# Shaping a minibinder against a fungal thioredoxin

The target is a thioredoxin from the fungal family Fomitopsidaceae. Thioredoxins are small redox proteins that reduce disulfides in other proteins.

Target sequence: MTPVFRQSRPQVRSFHSTLRRDEIIKQANAETFRKAISNKDRTVIVDFYADWCQPCKVLAPVLEKVVKNPEMKTSTGTPVDLVTVNADEEADLAAEFDVRALPTVMAFREGKPVGKFAGAFPEADVRAFVERV

The starting binder, 67 residues long: QIEALKEKADEINERYADKAFELSVSLREGGHIYFGLILFEVDEELERLFNEALDEFIEFFEEVMAQ

Here is the predicted structure of the unmutated complex.
């Protein structure tokens, strides 16, 4: 009895949407922040907050909802991630980016700011901001 | 108090009408006063002007709320 050996070489392209992730990093330290914003393929939305800031608590769930929307695209078509930074814990970061009011949200692309807002906005305005950066 | 803040916001918005930012003031549930300033383009001059407008409004806000 001679066993017949069959070989198959499936050509599988495993392109997946890892470059279009809705990554959310909460309470980032400076190392995590700098690594996140230097990404060349995505736009990173950074939320500077503090625990005593009530408008920050209103904005946070709105930002999460907007970033988690799989149809969310910037003006350049990049996917978006969310990073949150506690401004009291990371005072040097807040000072470096001249955060003067909370919440302050900044959009980064390739390590550079491409948009900014201070204050809490309703969901429609946050979506418009992301779509325009 | 809210009317004075809105008048200040209008003054600032008129001063920077050609810039890529806008200051808004609203009264939210619970009687909290919220304000926000948004910038859609970032360069050194626009960020400087953004910070000047924000600082001016914050100083006025603090003066109004201290009364």
């Amino acid at each position: 009895m001679t066993p017949v050996f069959r070989q198959s070489r499936p050509q599988v392209r495993s392109f997946h949407s890892t470059l279009r992730r809705d990554e959310i990093i909460k309470q980032a330290n400076a190392e995590t922040f700098r690594k996140a914003i230097s990404n060349k393929d995505r736009t990173v939305i950074v939320d500077f907050y503090a625990d005593w800031c009530q408008p920050c608590k209103v904005l946070a769930p709105v930002l999460e909802k907007v970033v988690k929307n799989p149809e969310m695209k910037t003006s350049t078509g990049t996917p978006v991630d969310l990073v949150t930074v506690n401004a009291d814990e990371e005072a040097d970061l807040a000072a470096e980016f001249d955060v003067r009011a909370l919440p302050t949200v900044m959009a980064f692309r390739e390590g550079k700011p491409v948009g900014k807002f201070a204050g809490a906005f309703p969901e429609a305005d946050v979506r418009a901001f992301v779509e325009r950066v | 108090q809210i009317e004075a803040l809105k008048e200040k916001a209008d003054e600032i918005n008129e001063r920077y009408a050609d810039k890529a930012f806008e200051l808004s003031v609203s009264l939210r549930e619970g009687g909290h006063i919220y304000f926000g300033l948004i910038l859609f383009e970032v360069d050194e001059e626009l960020e400087r002007l953004f910070n000047e407008a924000l600082d001016e409004f914050i100083e006025f806000f603090e003066e109004v709320m201290a009364q």

The site centers on a target strand running through K116, F117 and A118. On one side lie the target's aromatic F121 and F129, and on the other a loop carrying D98 and R100. The binder pairs its second strand with the target strand through backbone hydrogen bonds and lays its second helix toward that loop.

All structures and binding changes here come from prediction, and none has been measured in the lab. Each mutant is made from, and compared with, the best design so far, called the template.

## I38M, F40P and E47D

The binder's I38 rests against target F117, F121 and F129, its loop residue F40 against F129 and R132, and its helical E47 forms a salt bridge with K116. Compared with the starting design, the binder carrying I38M, F40P and E47D shows a predicted gain in affinity and becomes the template. The old contacts survive, and M38 also reaches target D125. A flexible methionine and a stiffer loop could each help, but this mutant cannot separate them.

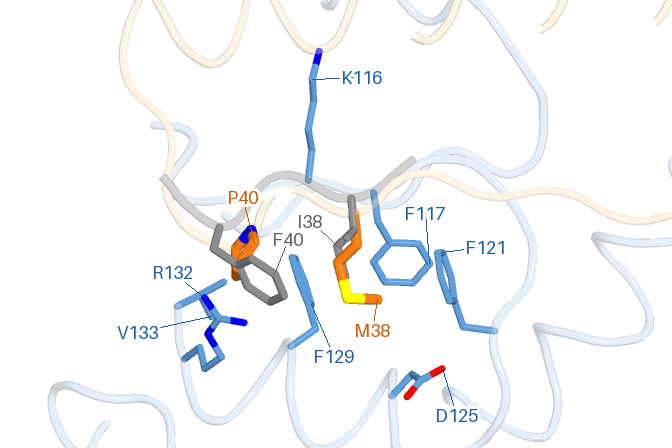
I38M and F40P near target F117, F121, F129 and R132, with old side chains gray, new ones orange and target residues blue. These views use one predicted model apiece and draw its polar contacts as dashes; the text follows the consensus of the predictions, so the two can differ.

## L37F

L37, in the binder's pairing strand, makes a backbone hydrogen bond with target A118. Here L37F lowers predicted binding, and the template stands. The bond persists, but the binder's F50 loses contact with target F117, suggesting that the bulky ring disturbs neighboring packing.

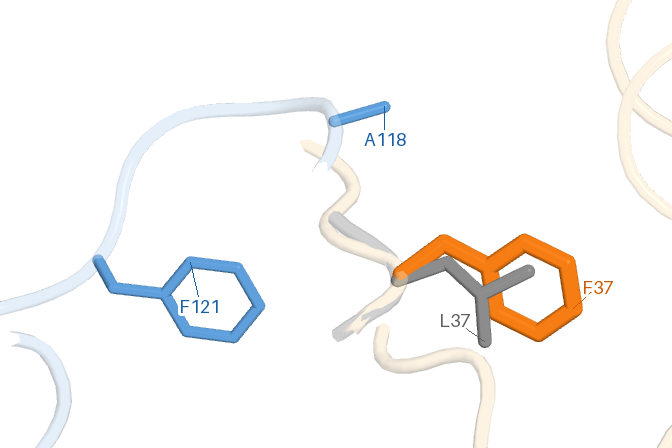
L37F beside target A118 and F121.

## M38N

The binder's M38 sits among target F117, F121, D125 and F129. With M38N, computed binding goes sharply down, and the change is dropped. The model finds no convincing way to dock this mutant. A short, polar amide is probably ill suited to an aromatic pocket that accepts isoleucine and methionine.

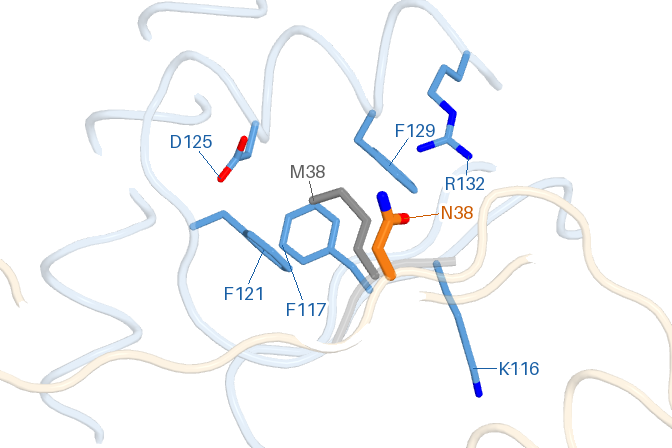
M38N with target F117, F121, D125 and F129.

## V42W

V42, in the loop after the binder's pairing strand, touches target V114 and G115. By the model's reckoning, the V42W mutant is a far stronger binder than the template, and it takes over. The tryptophan keeps those contacts and spreads to target M106, P113 and K116. Glycine has no side chain, so G115 likely leaves room for a broad, flat ring to bury surface that valine cannot cover.

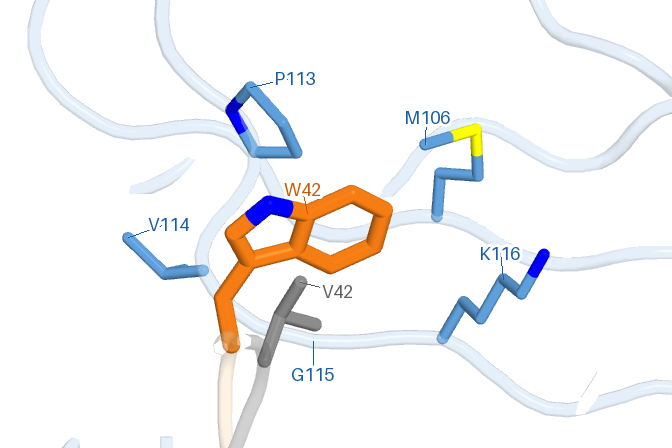
V42W with target M106, P113, V114, G115 and K116.

## Y34H, L39N and F50L

The binder's Y34 leans on target P55 and V58, L39 bonds to the K116 backbone, and F50 covers K116, F117 and A118. Against the template, the binder carrying Y34H, L39N and F50L shows a large predicted loss of affinity and is discarded. N39 keeps the backbone bond, but H34 touches only P55, L50 merely grazes K116, and the binder's L54 leaves target A118. Reduced nonpolar coverage is a plausible cause, though no single change can be blamed.

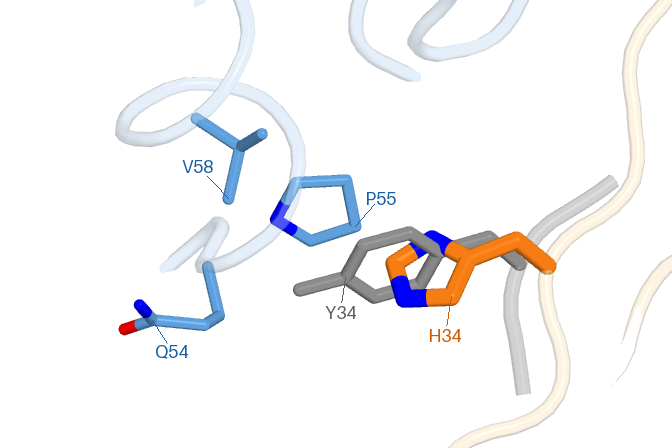
Y34H near target Q54, P55 and V58.

## E22Y

E22, on the binder's first strand, has no consistent contact with the target. Here E22Y raises predicted binding and joins the template. The tyrosine meets target F121, while contacts from binder Y34 to target P55 and binder P40 to target F129 lapse. Covering the aromatic ring with another presumably outweighs those losses.

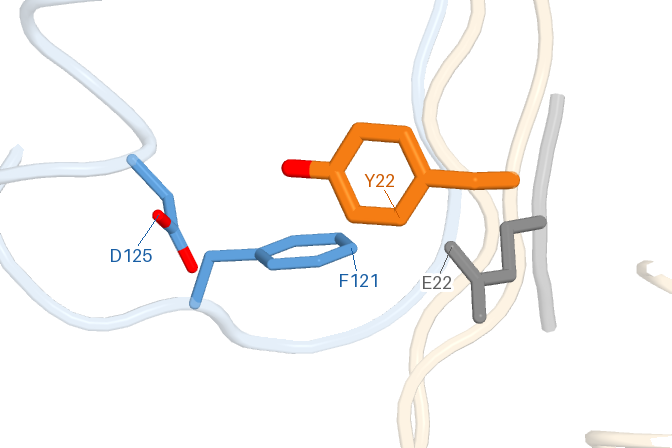
E22Y near target F121 and D125.

## L37V

The binder's L37 still engages target A118 through its backbone. With L37V, modelled binding stays about where it was, so the template keeps leucine. Valine preserves the hydrogen bond. Being compact and well suited to strands, it probably avoids the crowding inferred for phenylalanine.

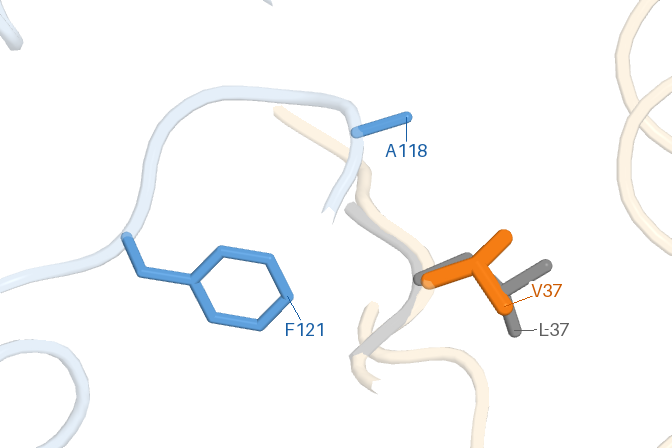
L37V beside target A118 and F121.

## R28F, L37V and E41I

The binder's R28 brushes target F121 and P122, L37 bonds to A118, and E41 skims V114 and G115. By the model's reckoning, the mutant with R28F, L37V and E41I binds about as well as the template, which is retained. F28 contacts target V58, A120, F121 and P122, and binder S24 and Y34 gain contacts too, while V37 and I41 behave like their predecessors. The contacts do not explain why this wider footprint brings no gain.

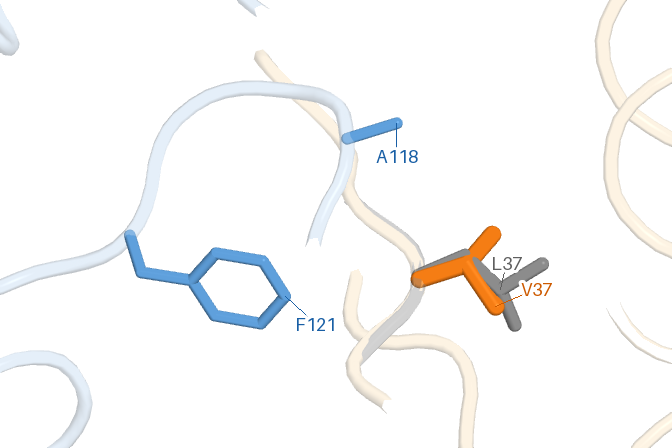
L37V, from the triple mutant, with target A118 and F121.

## R28A

The binder's R28 lies at the rim, just within reach of target F121 and P122. Relative to the template, the binder carrying R28A shows essentially no change in predicted affinity and is not kept. Alanine makes no lasting contact, while binder Y34 regains target P55 and binder F35 forms a backbone bond with target A120. Since phenylalanine also made little difference in its triple mutant, this position seems permissive.

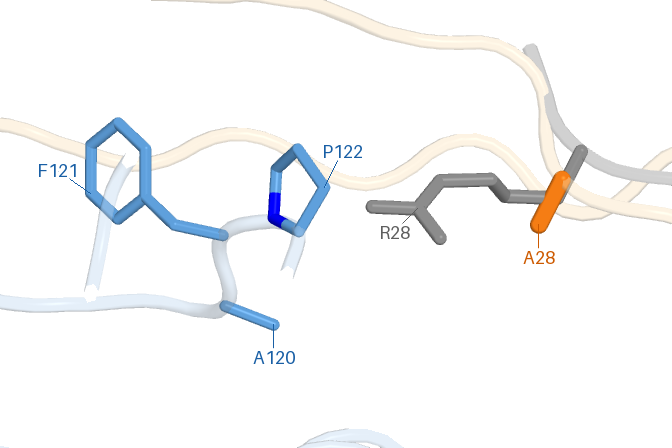
R28A near target A120, F121 and P122.

## G36V, E41V and D55W

The binder's G36 lightly touches target A118, G119 and F121, E41 skims V114 and G115, and D55 lies against R100 in a salt bridge. Here G36V, E41V and D55W together lower predicted binding greatly, and none is kept. V36 presses on target F117 and F121, V41 remains peripheral, and W55 loses hold of R100. Binder F35 gains a backbone bond to target A120, but binder M38 loses target D125. Crowding at position 36, the missing salt bridge, or both could be responsible.

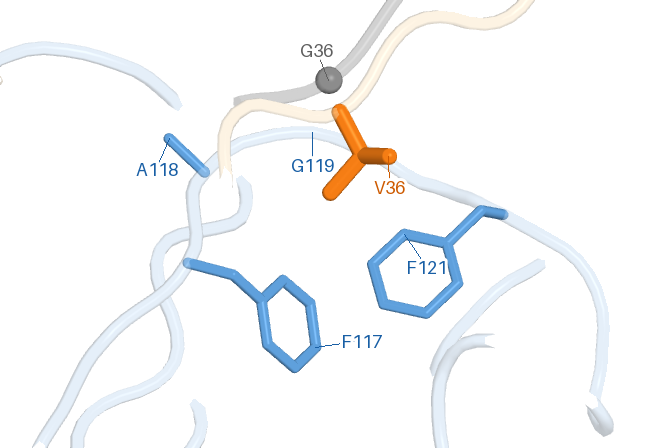
G36V with target F117, A118, G119 and F121.

## L54M

L54, on the binder's second helix, rests on target A118. With L54M, computed binding goes down, so leucine stays. Methionine contacts target R100 instead. The branched leucine likely caps the small alanine better than a longer, more mobile chain.

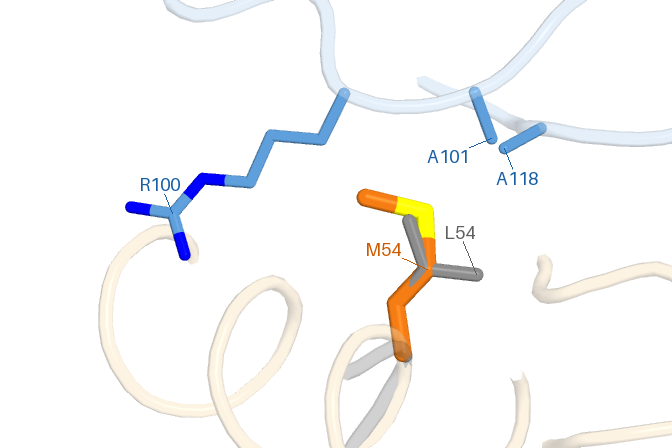
L54M among target R100, A101 and A118.

## P40F

The binder's P40 sits against target R132, and P40F restores the starting residue. By the model's reckoning, this mutant is a far weaker binder than the template, and proline stays. Phenylalanine touches target F129 as well as R132, so lost contact is not the explanation. Proline may instead hold the loop in a shape that suits the interface.

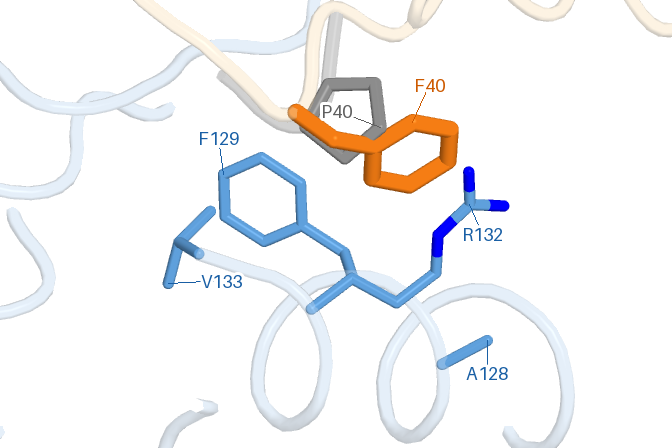
P40F near target A128, F129, R132 and V133.

## L37P

The binder's L37 pairs with the backbone of target A118. Compared with the template, the binder carrying L37P shows a large predicted loss of affinity and is set aside. No reliable bound arrangement emerges. Unlike leucine, valine and phenylalanine, proline lacks a backbone amide hydrogen and distorts strands, so it probably breaks the pairing.

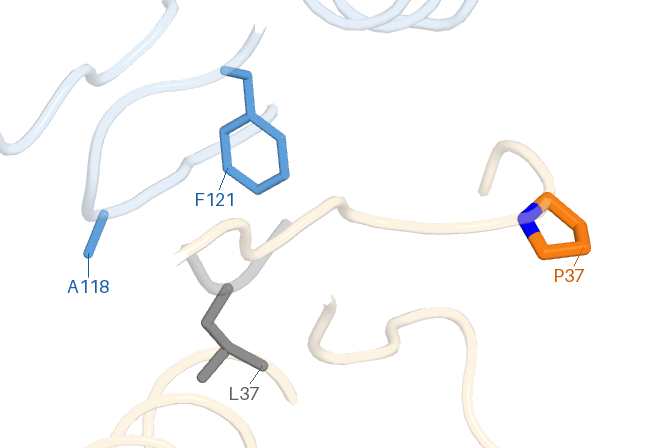
L37P, laid onto the template's pose, beside target A118 and F121.

## I12L, S24K and L37V

I12, in the binder's first helix, has no regular target contact, S24 grazes target F121, and L37 bonds to A118. Here I12L, S24K and L37V raise predicted binding, and all three enter the template. K24 lies along target F121 and forms a salt bridge with D125, a natural fit for a long nonpolar stem with a positive tip. L12 stays clear of the target and V37 keeps the backbone bond. With L37V neutral alone, lysine is the likeliest contributor, although it is not tested by itself.

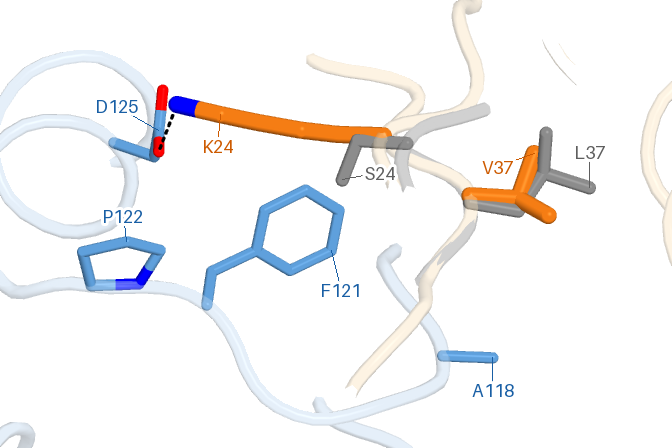
L37V and S24K with target A118, F121, P122 and D125.

## P40F alongside K24

In the updated template, binder P40 still touches target R132. When P40F is made here, modelled binding goes steeply down, and proline is again retained. F40 reaches target F129 and R132, binder Y22 picks up target F121, and binder F35 bonds to target A120. However, binder W42 loses target M106 and G115, and binder M38 loses target D125. This suggests that proline helps seat its neighbors.

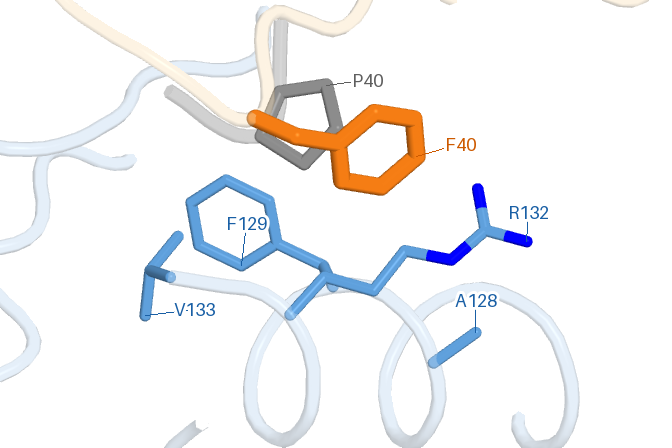
P40F in the updated template, near target F129 and R132.

## L39M, D47S and N51D

All three binder residues engage target K116: L39 through the backbone, D47 by a salt bridge, and N51 by a hydrogen bond while also touching R100. By the model's reckoning, the mutant with L39M, D47S and N51D is about as good a binder as the template, which stays. M39 adds side-chain contact with K116, S47 hydrogen-bonds to it, and D51 takes over the salt bridge. Binder P40 and W42 also gain a contact with target F129 and a backbone bond to V114, respectively. D51 sits near the target's like-charged D98, which may offset these gains.

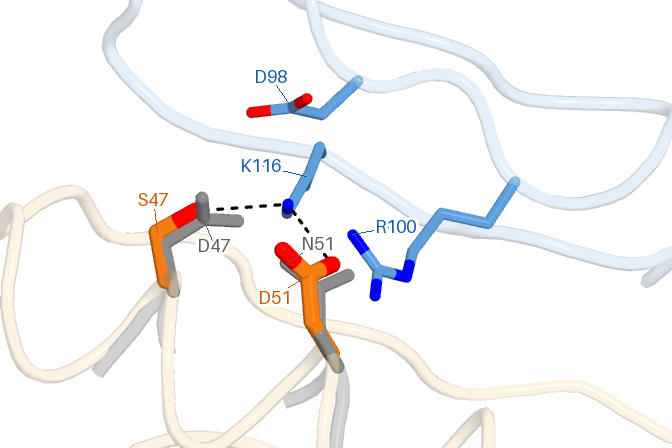
N51D and D47S around target D98, R100 and K116.

## N51W

The binder's N51 touches target R100 and hydrogen-bonds to K116. Against the template, the binder carrying N51W shows a predicted loss of affinity and is not kept. Tryptophan contacts target R100, A101, K116 and A118, but the hydrogen bond disappears, binder L54 loses A118, and binder D47 ends up near the acidic target D98. This charged corner seems better served by a small polar side chain.

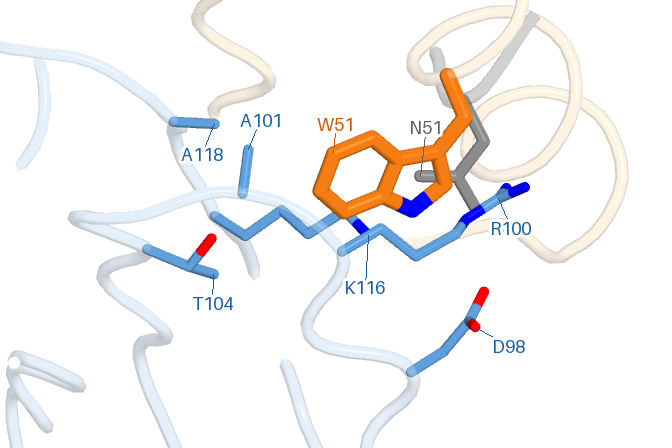
N51W among target D98, R100, A101, K116 and A118.

## The final design

The best design carries I12L, E22Y, S24K, L37V, I38M, F40P, V42W and E47D. It is predicted to bind far better than the start, with a confidently modelled interface.

Final sequence: QIEALKEKADELNERYADKAFYLKVSLREGGHIYFGVMLPEWDEELDRLFNEALDEFIEFFEEVMAQ

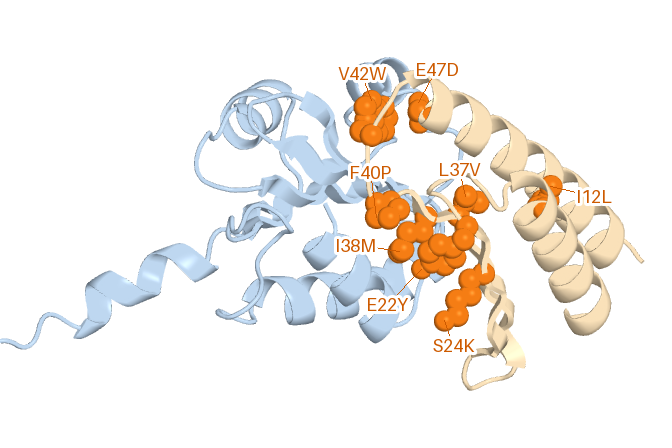
The whole final complex, with the target pale blue, the binder pale orange and side chains that differ from the start as orange spheres.

## What this target wants from a binder

The predictions favor an intact strand pairing, from binder positions 37 and 39 to target A118 and K116, with leucine or valine at 37. They favor a nonpolar residue such as methionine at 38 for the target's aromatic pocket, proline in the loop at 40, and a broad tryptophan at 42 over target G115. Near target F121, they favor tyrosine at binder position 22, although its contact is not consistently seen in the final design, and probably lysine at 24 to reach target D125.

On the binder's helix, they favor leucine at 54 against target A118 and small polar or acidic partners for target K116 at 47 and 51. Binder Y34, G36, F50 and D55 seem worth keeping, though each was changed only in combination.

The predictions argue against proline or phenylalanine at binder position 37, asparagine at 38, phenylalanine at 40, tryptophan at 51 and methionine at 54. Extra contact alone is a poor guide, since added bulk tends to cost predicted affinity when it unseats a well-placed neighbor.